# Mutating a minibinder against a dioxygenase LigA domain

The starting design is a 92-residue minibinder that lays a three-stranded sheet against an extradiol ring-cleavage dioxygenase LigAB LigA subunit domain-containing protein from a Chloroflexota bacterium.

Target: MSMQAMMAVLDRAAKDYRFNWQMIERPDDVLAQYDLTSEERSALIAGDRDSLTVVGLDERISAWVPWRRGR

Starting binder: SLDFEIENYLVPLTEDTGLLVTHVRDKNGNNAFYFKVMQNADEPPLSPELKKRIEEAMKEAQKVAEESVKESGEITEEALEKMAEIMRKALQ

The two are predicted to dock like this:
């Protein structure tokens, strides 16, 4: 269930330029729309590979998070 | 753990588009660069003619990324701005 929500966030990020800026600027507001645990939310906000892998995201997917390094 | 390092850079192109630059460095120090023009979800797909121009522009952006890493060990802000300008011209 929670993995489905995490994948939905990543899928949206891959398809929507604006979504990535919203994650950079106001991640809590964005993630409130998804059925996530607080651990999953914290991992998505941190966006680094290790944090995401700890909450169960595949290591290869965890490395490809666009909003972590926003410009 | 993974055998390579990945860095992502999201660079504004226009008000509603951006360039995602991905730099991959494997354990042997080899570099690969990937580029994606990102649109908002509700925008129509790019035309085939525009996609062709973008693909050609990405070859030039590739050279900029390669030179930056060769000279500085990283993709610099100056390199990102140069890549963005190349891509903006293709979008016109």
């Amino acid at each position: 269930m929670s993995m489905q929500a995490m994948m939905a966030v990543l899928d949206r990020a891959a398809k929507d330029y604006r979504f990535n800026w919203q994650m950079i600027e106001r991640p809590d507001d964005v993630l409130a729309q998804y059925d996530l645990t607080s651990e999953e939310r914290s991992a998505l906000i941190a966006g680094d590979r290790d944090s995401l892998t700890v909450v169960g995201l595949d290591e290869r997917i965890s490395a490809w998070v666009p909003w972590r390094r926003g410009r | 753990s993974l055998d390579f390092e990945i860095e992502n850079y999201l660079v504004p192109l226009t008000e509603d588009t951006g360039l995602l630059v991905t730099h991959v460095r494997d354990k042997n120090g080899n570099n690969a660069f990937y580029f994606k023009v990102m649109q908002n979800a509700d925008e129509p797909p790019l035309s085939p003619e525009l996609k062709k121009r973008i693909e050609e522009a990405m070859k030039e952006a590739q050279k900029v990324a390669e030179e930056s890493v060769k000279e500085s060990g990283e993709i610099t802000e100056e390199a990102l701005e140069k890549m963005a300008e190349i891509m903006r011209k293709a979008l016109q």

The binder's first strand runs past target W21, W64 and the arginine-rich tail, while its third strand and the following loop hydrogen-bond to the target backbone between A14 and R18. All structures and binding effects here come from calculation, not experiment.

## L10D/T17D/A41R/L80I

Binder L10 rests on target Y17, N20 and W21, and T17 grazes Y17. A41 hydrogen-bonds through its backbone to target D16, and L80 meets R71. The mutant is a far poorer predicted binder. The model cannot place it reliably; putting a charge against aromatic rings is a plausible cause, though four changes cloud the matter.

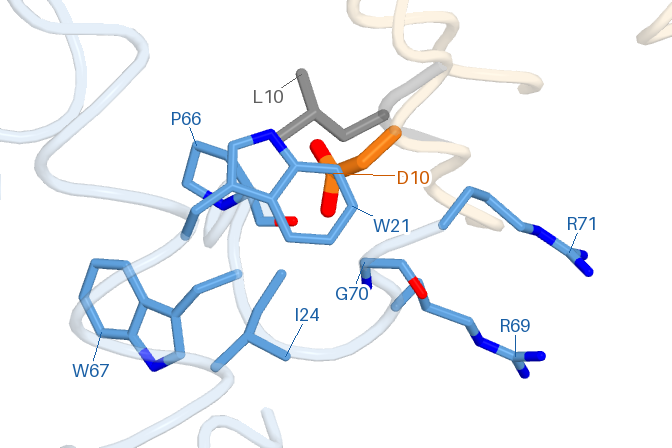
L10D laid onto the starting pose near target W21 and P66, with the old side chain gray, the new orange and target residues blue. In every panel, a dashed line is a polar contact in that particular model; the text counts only contacts that most of the models share.

## T22S

Binder T22 lies against target W64. The calculation has no real preference, so the baseline stays. Serine keeps the contact, suggesting the methyl is dispensable.

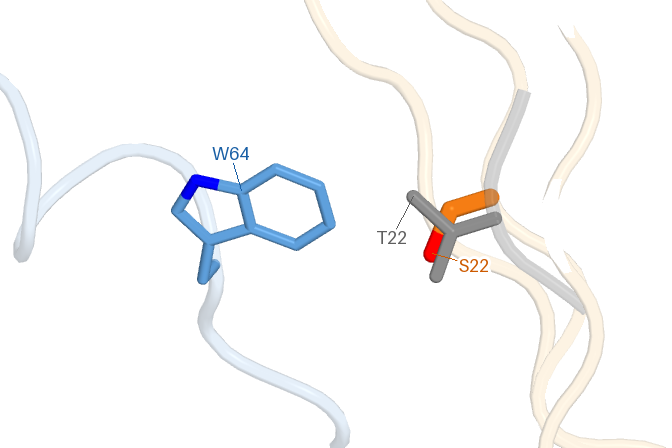
T22S beside target W64.

## F4D/I6V/D16I

Binder I6 contacts target A63 and W64, while F4 brushes R49 and D16 brushes Y17 and R18. Predicted binding is essentially unchanged, and nothing is kept. Valine holds A63 but loses W64, and the other two positions remain peripheral.

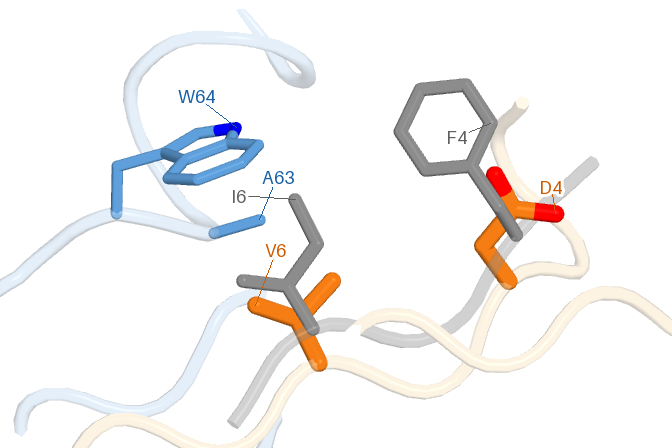
I6V and F4D with target A63 and W64.

## I6V/E7S/A32T/M58K

Binder I6 again starts on target A63 and W64, and E7 forms a salt bridge with R69; A32 and M58 have no lasting target contact. This mutant is a better predicted binder and becomes the baseline.

V6 keeps both partners, S7 settles against target G70, and binder E77 takes over R69. Binder N8 gains hydrogen bonds to the backbones of A63 and G70. A shorter residue 7 may let the tail lie closer, but no mutation can be credited alone.

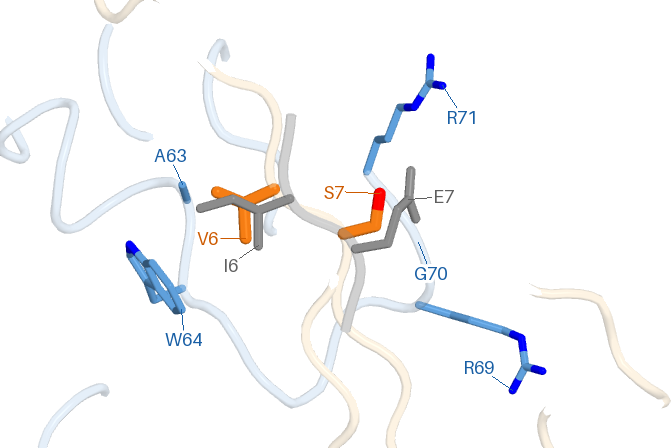
I6V and E7S with target A63, W64, R69, G70 and R71.

## L2K/L10V/Q39Y/N40R

Binder L2 sits against target E59 and R60, and L10 against Y17, N20 and W21. Q39 and N40 hydrogen-bond to the backbones of Y17 and R18. The calculation strongly disfavors the mutant. No dependable pose emerges, perhaps because several anchors change at once.

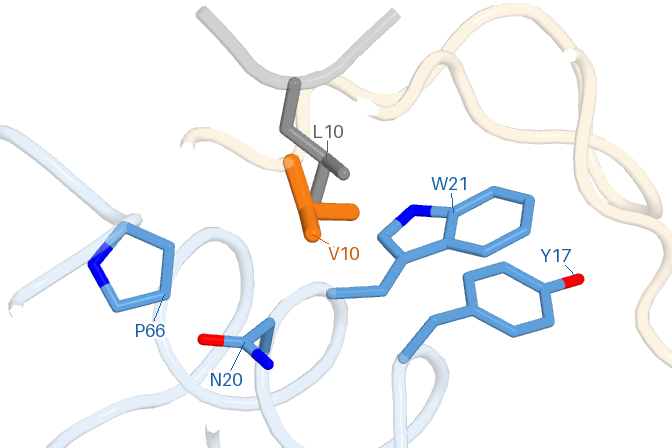
L10V with target Y17, N20, W21 and P66.

## L2S/V6L/Q39E/N40A

Binder L2, Q39 and N40 start with those same contacts, and V6 lies on target A63 and W64. By the model, this mutant is much less likely to bind. L6 and E39 preserve their contacts, but S2 only skims the target and A40 loses the hydrogen bond to R18. Those losses are the likelier causes.

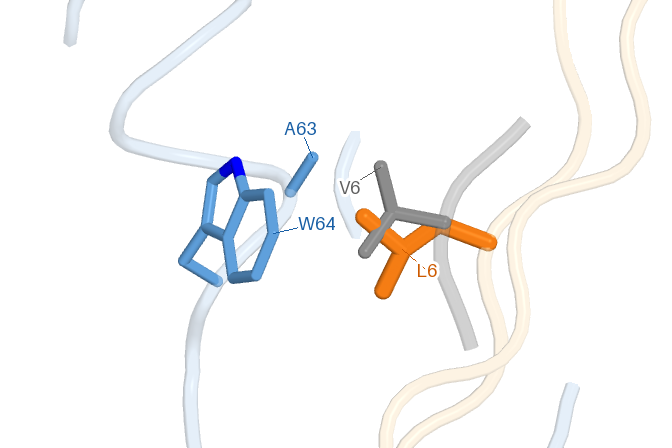
V6L against target A63 and W64.

## E77G

Binder E77, on the second helix, pairs with target R69. The glycine mutant is a poorer predicted binder. The salt bridge disappears, as does binder S7's contact with G70, so the glutamate probably helps hold the tail. Glycine may also weaken the helix.

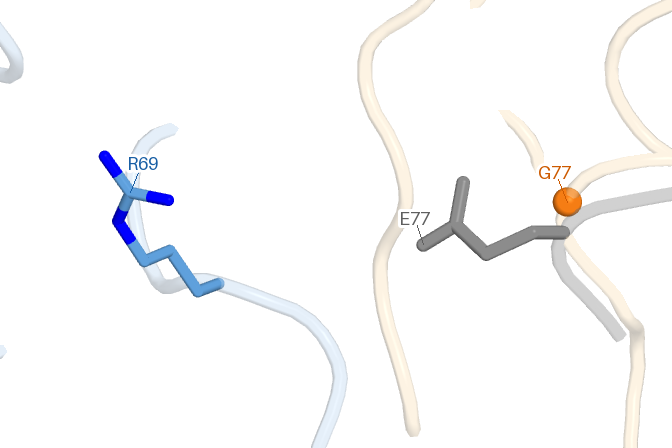
E77G near target R69.

## F4Y

Binder F4 hydrogen-bonds through its backbone to target R49. The calculation favors tyrosine, and F4Y joins the baseline. The same bond persists and nothing new appears, so the contacts leave the gain unexplained.

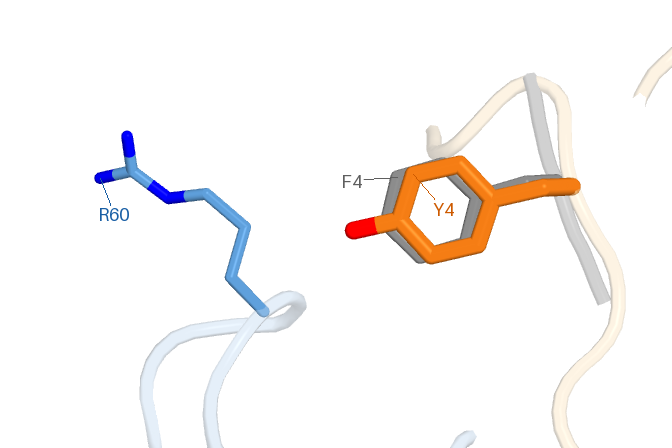
F4Y near target R60.

## L2Q

Binder L2 now leans on target R49 and E59. Glutamine makes binding less likely, by the model. It keeps E59 but loses R49; leucine probably suits the aliphatic stems of these charged residues better than an amide does.

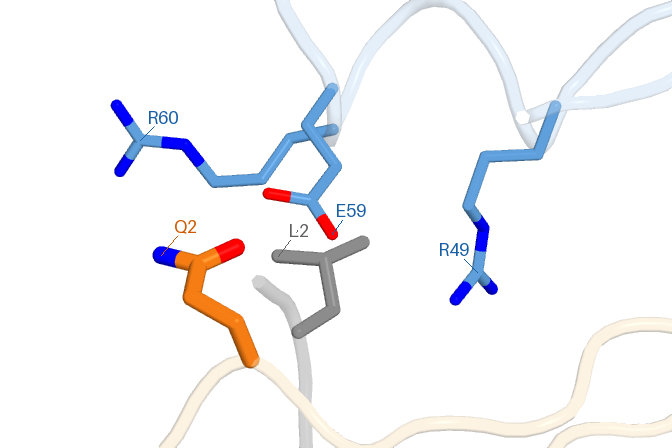
L2Q with target R49, E59 and R60.

## N8G/Y9N/L10I/L20V

Binder N8 hydrogen-bonds to target A63 and G70, and Y9 covers R69 and G70. L10 touches Y17, N20 and W21, and L20 meets P66. The result is a much poorer predicted binder. G8 loses the hydrogen bonds, N9 only grazes R69, I10 gives up W21 and V20 no longer reaches P66. Small gains elsewhere apparently cannot offset this.

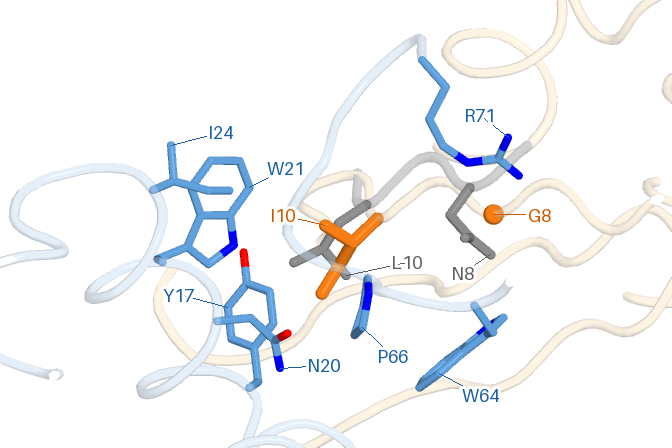
L10I and N8G with target Y17, N20, W21, W64 and P66.

## D16H

Binder D16, in a loop, makes only glancing contact with target Y17 and R18. Histidine is strongly disfavored by the calculation. It touches the same residues just as lightly, and binder V24 even gains W64, so the contacts do not account for the drop.

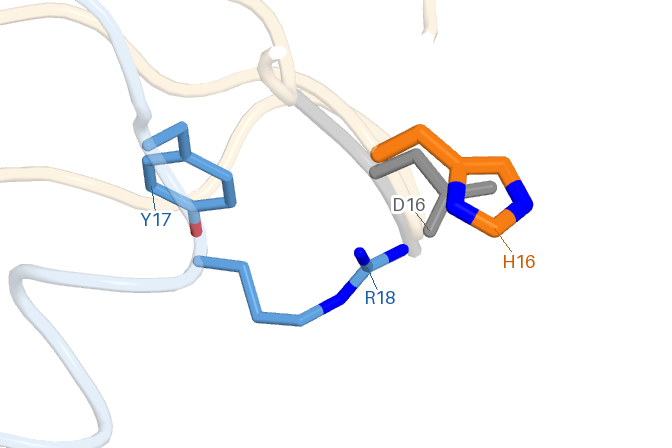
D16H beside target Y17 and R18.

## D42F

Binder D42, another loop residue, brushes target R18. By the model, the mutant is far less likely to bind. Phenylalanine finds no steady partner. Losing a negative charge near the arginine while exposing a hydrophobic ring could be the cost, though so faint a contact is weak evidence.

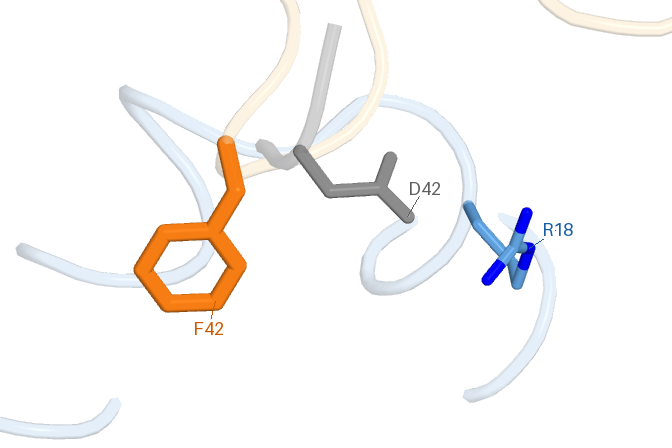
D42F near target R18.

## L2W/Y9I/D16E

Binder L2 contacts target R49 and E59, Y9 contacts R69 and G70, and D16 skims Y17 and R18. Together the mutations give a far poorer predicted binder. W2 keeps leucine's partners, but I9 scarcely reaches R69 and binder S7 loses G70. A looser hold on the tail may be responsible, though the other mutations could contribute.

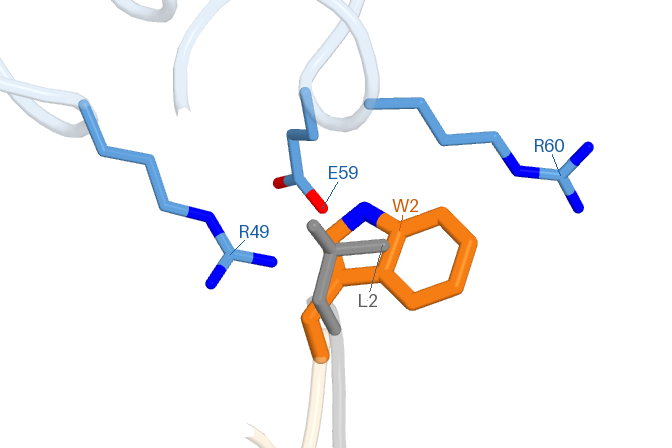
L2W with target R49, E59 and R60.

## T22S/N31D/K51L

Binder T22 touches target W64, while N31 and K51 make no steady target contact. The calculation favors this mutant, which becomes the baseline.

S22 stays on W64, and binder V6, N8 and V24 gain contact with it too. Since T22S alone made no difference on the starting design, the gain may come indirectly from the other two mutations, or from the combination.

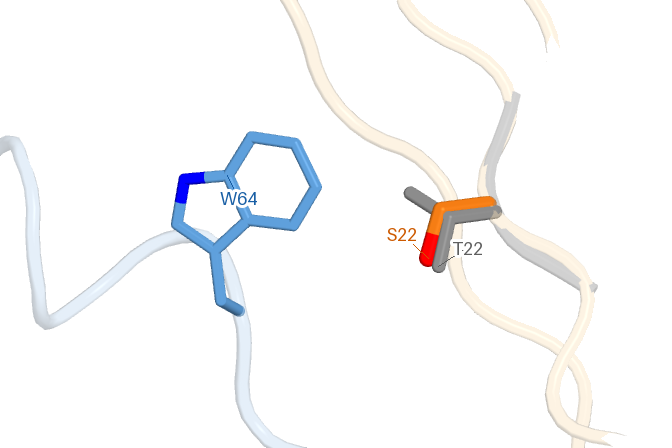
T22S against target W64.

## L2V/V6F/E77Y

Binder L2 lies on target R49, E59 and R60, V6 on A63 and W64, and E77 pairs with R69. This mutant is much less likely to bind, by the model. F6 retains its partners, but V2 hardly touches the target and Y77 loses R69. The baseline's salt bridge from binder E5 to R71 also goes, so weakening at both ends of the first strand is a likely reason.

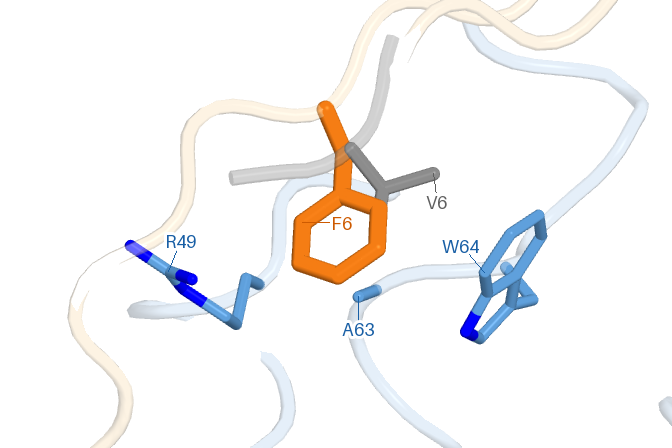
V6F with target R49, A63 and W64.

## S7A

Binder S7 sits against target G70. Alanine is about as good a predicted binder, and serine stays. The G70 contact survives, suggesting the hydroxyl adds little.

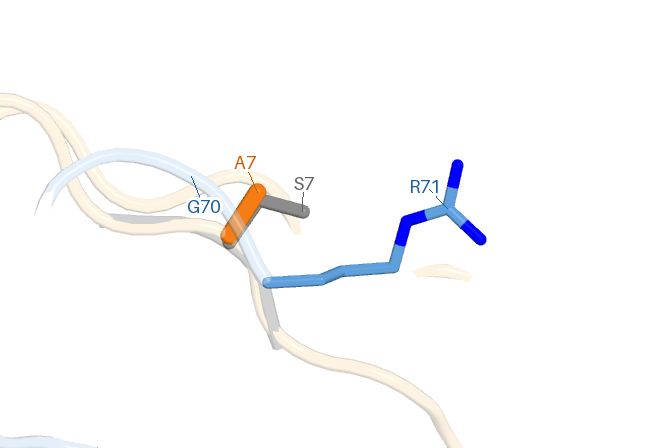
S7A beside target G70 and R71.

## L80G

Binder L80, on the second helix, now just grazes target R69. The calculation disfavors glycine by a wide margin. Binder E5 loses R71 and Y9 loses R69, which suggests that leucine supports the surface that receives the tail.

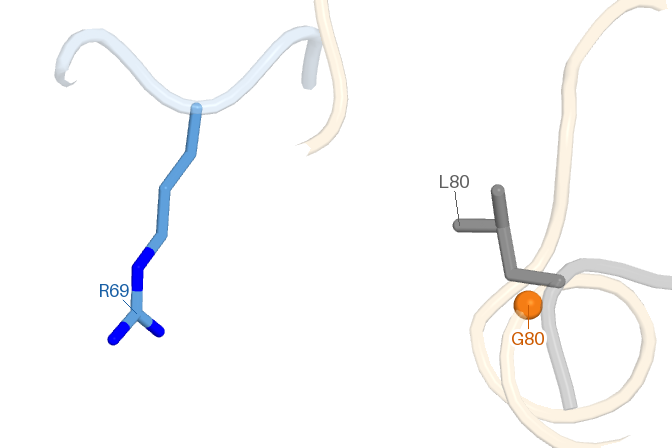
L80G near target R69.

## L20S

Binder L20 rests on target P66. Serine yields a much poorer predicted binder. It makes no steady target contact, presumably being too short and polar to cover the proline ring.

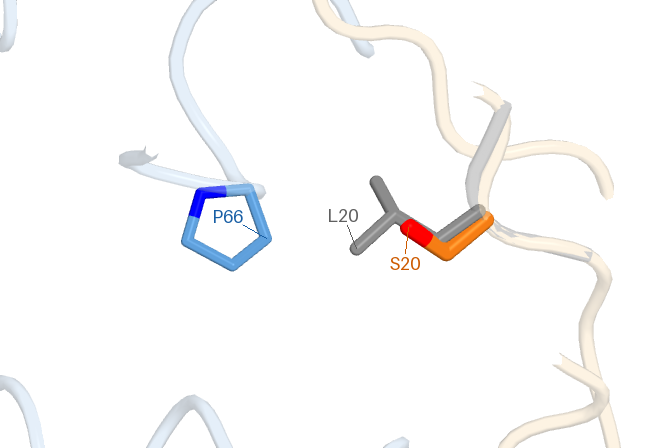
L20S near target P66.

## L10D

Binder L10 nestles against target Y17, N20 and W21. By the model, aspartate makes binding far less likely. It gains a backbone hydrogen bond to R69 but leaves the aromatic patch, while binder E5 and S7 lose the tail. A carboxylate probably cannot replace this hydrophobic contact, which may also explain the earlier mutant containing L10D.

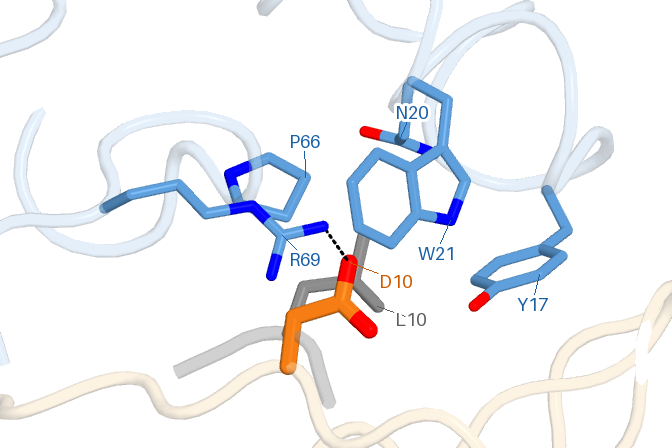
L10D with target Y17, N20, W21, P66 and R69.

## The final design and what the target wants

The best design carries F4Y/I6V/E7S/T22S/N31D/A32T/K51L/M58K. It is a far better predicted binder than the start, with a confidently modelled interface.

Final binder: SLDYEVSNYLVPLTEDTGLLVSHVRDKNGNDTFYFKVMQNADEPPLSPELLKRIEEAKKEAQKVAEESVKESGEITEEALEKMAEIMRKALQ

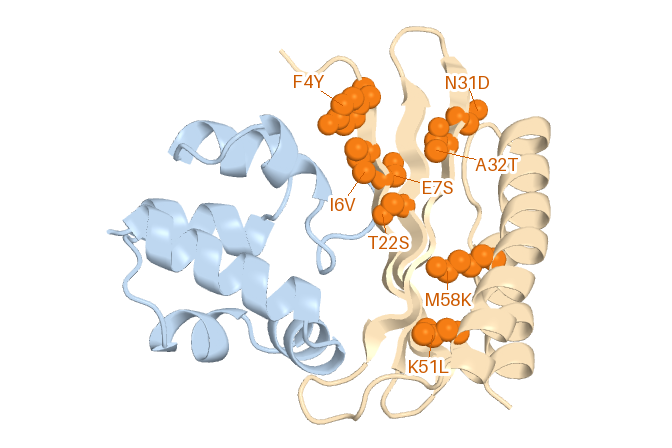
The final complex, target pale blue and binder pale orange, with side chains that differ from the start as orange spheres.

The predictions favor leucine at binder position 10 against target Y17 and W21, at 20 against P66, and at 2 against R49, E59 and R60. Polar replacements at each are disfavored. Around target W64, they favor a cluster that includes V6, N8, S22, V24 and Y34. Tyrosine is preferred to phenylalanine at 4.

For the target's tail, the model favors acids opposite the arginines, with binder E77 on R69 and E5 on R71. Serine or alanine fits at 7, with N8 and Y9 alongside G70. Binder K36, Q39, N40 and A41 hydrogen-bond along target A14 to R18, though none was tested alone.

The calculation warns against glycine at binder positions 77 and 80, histidine at 16 and phenylalanine at 42. Even a residue with little target contact can matter greatly to predicted binding.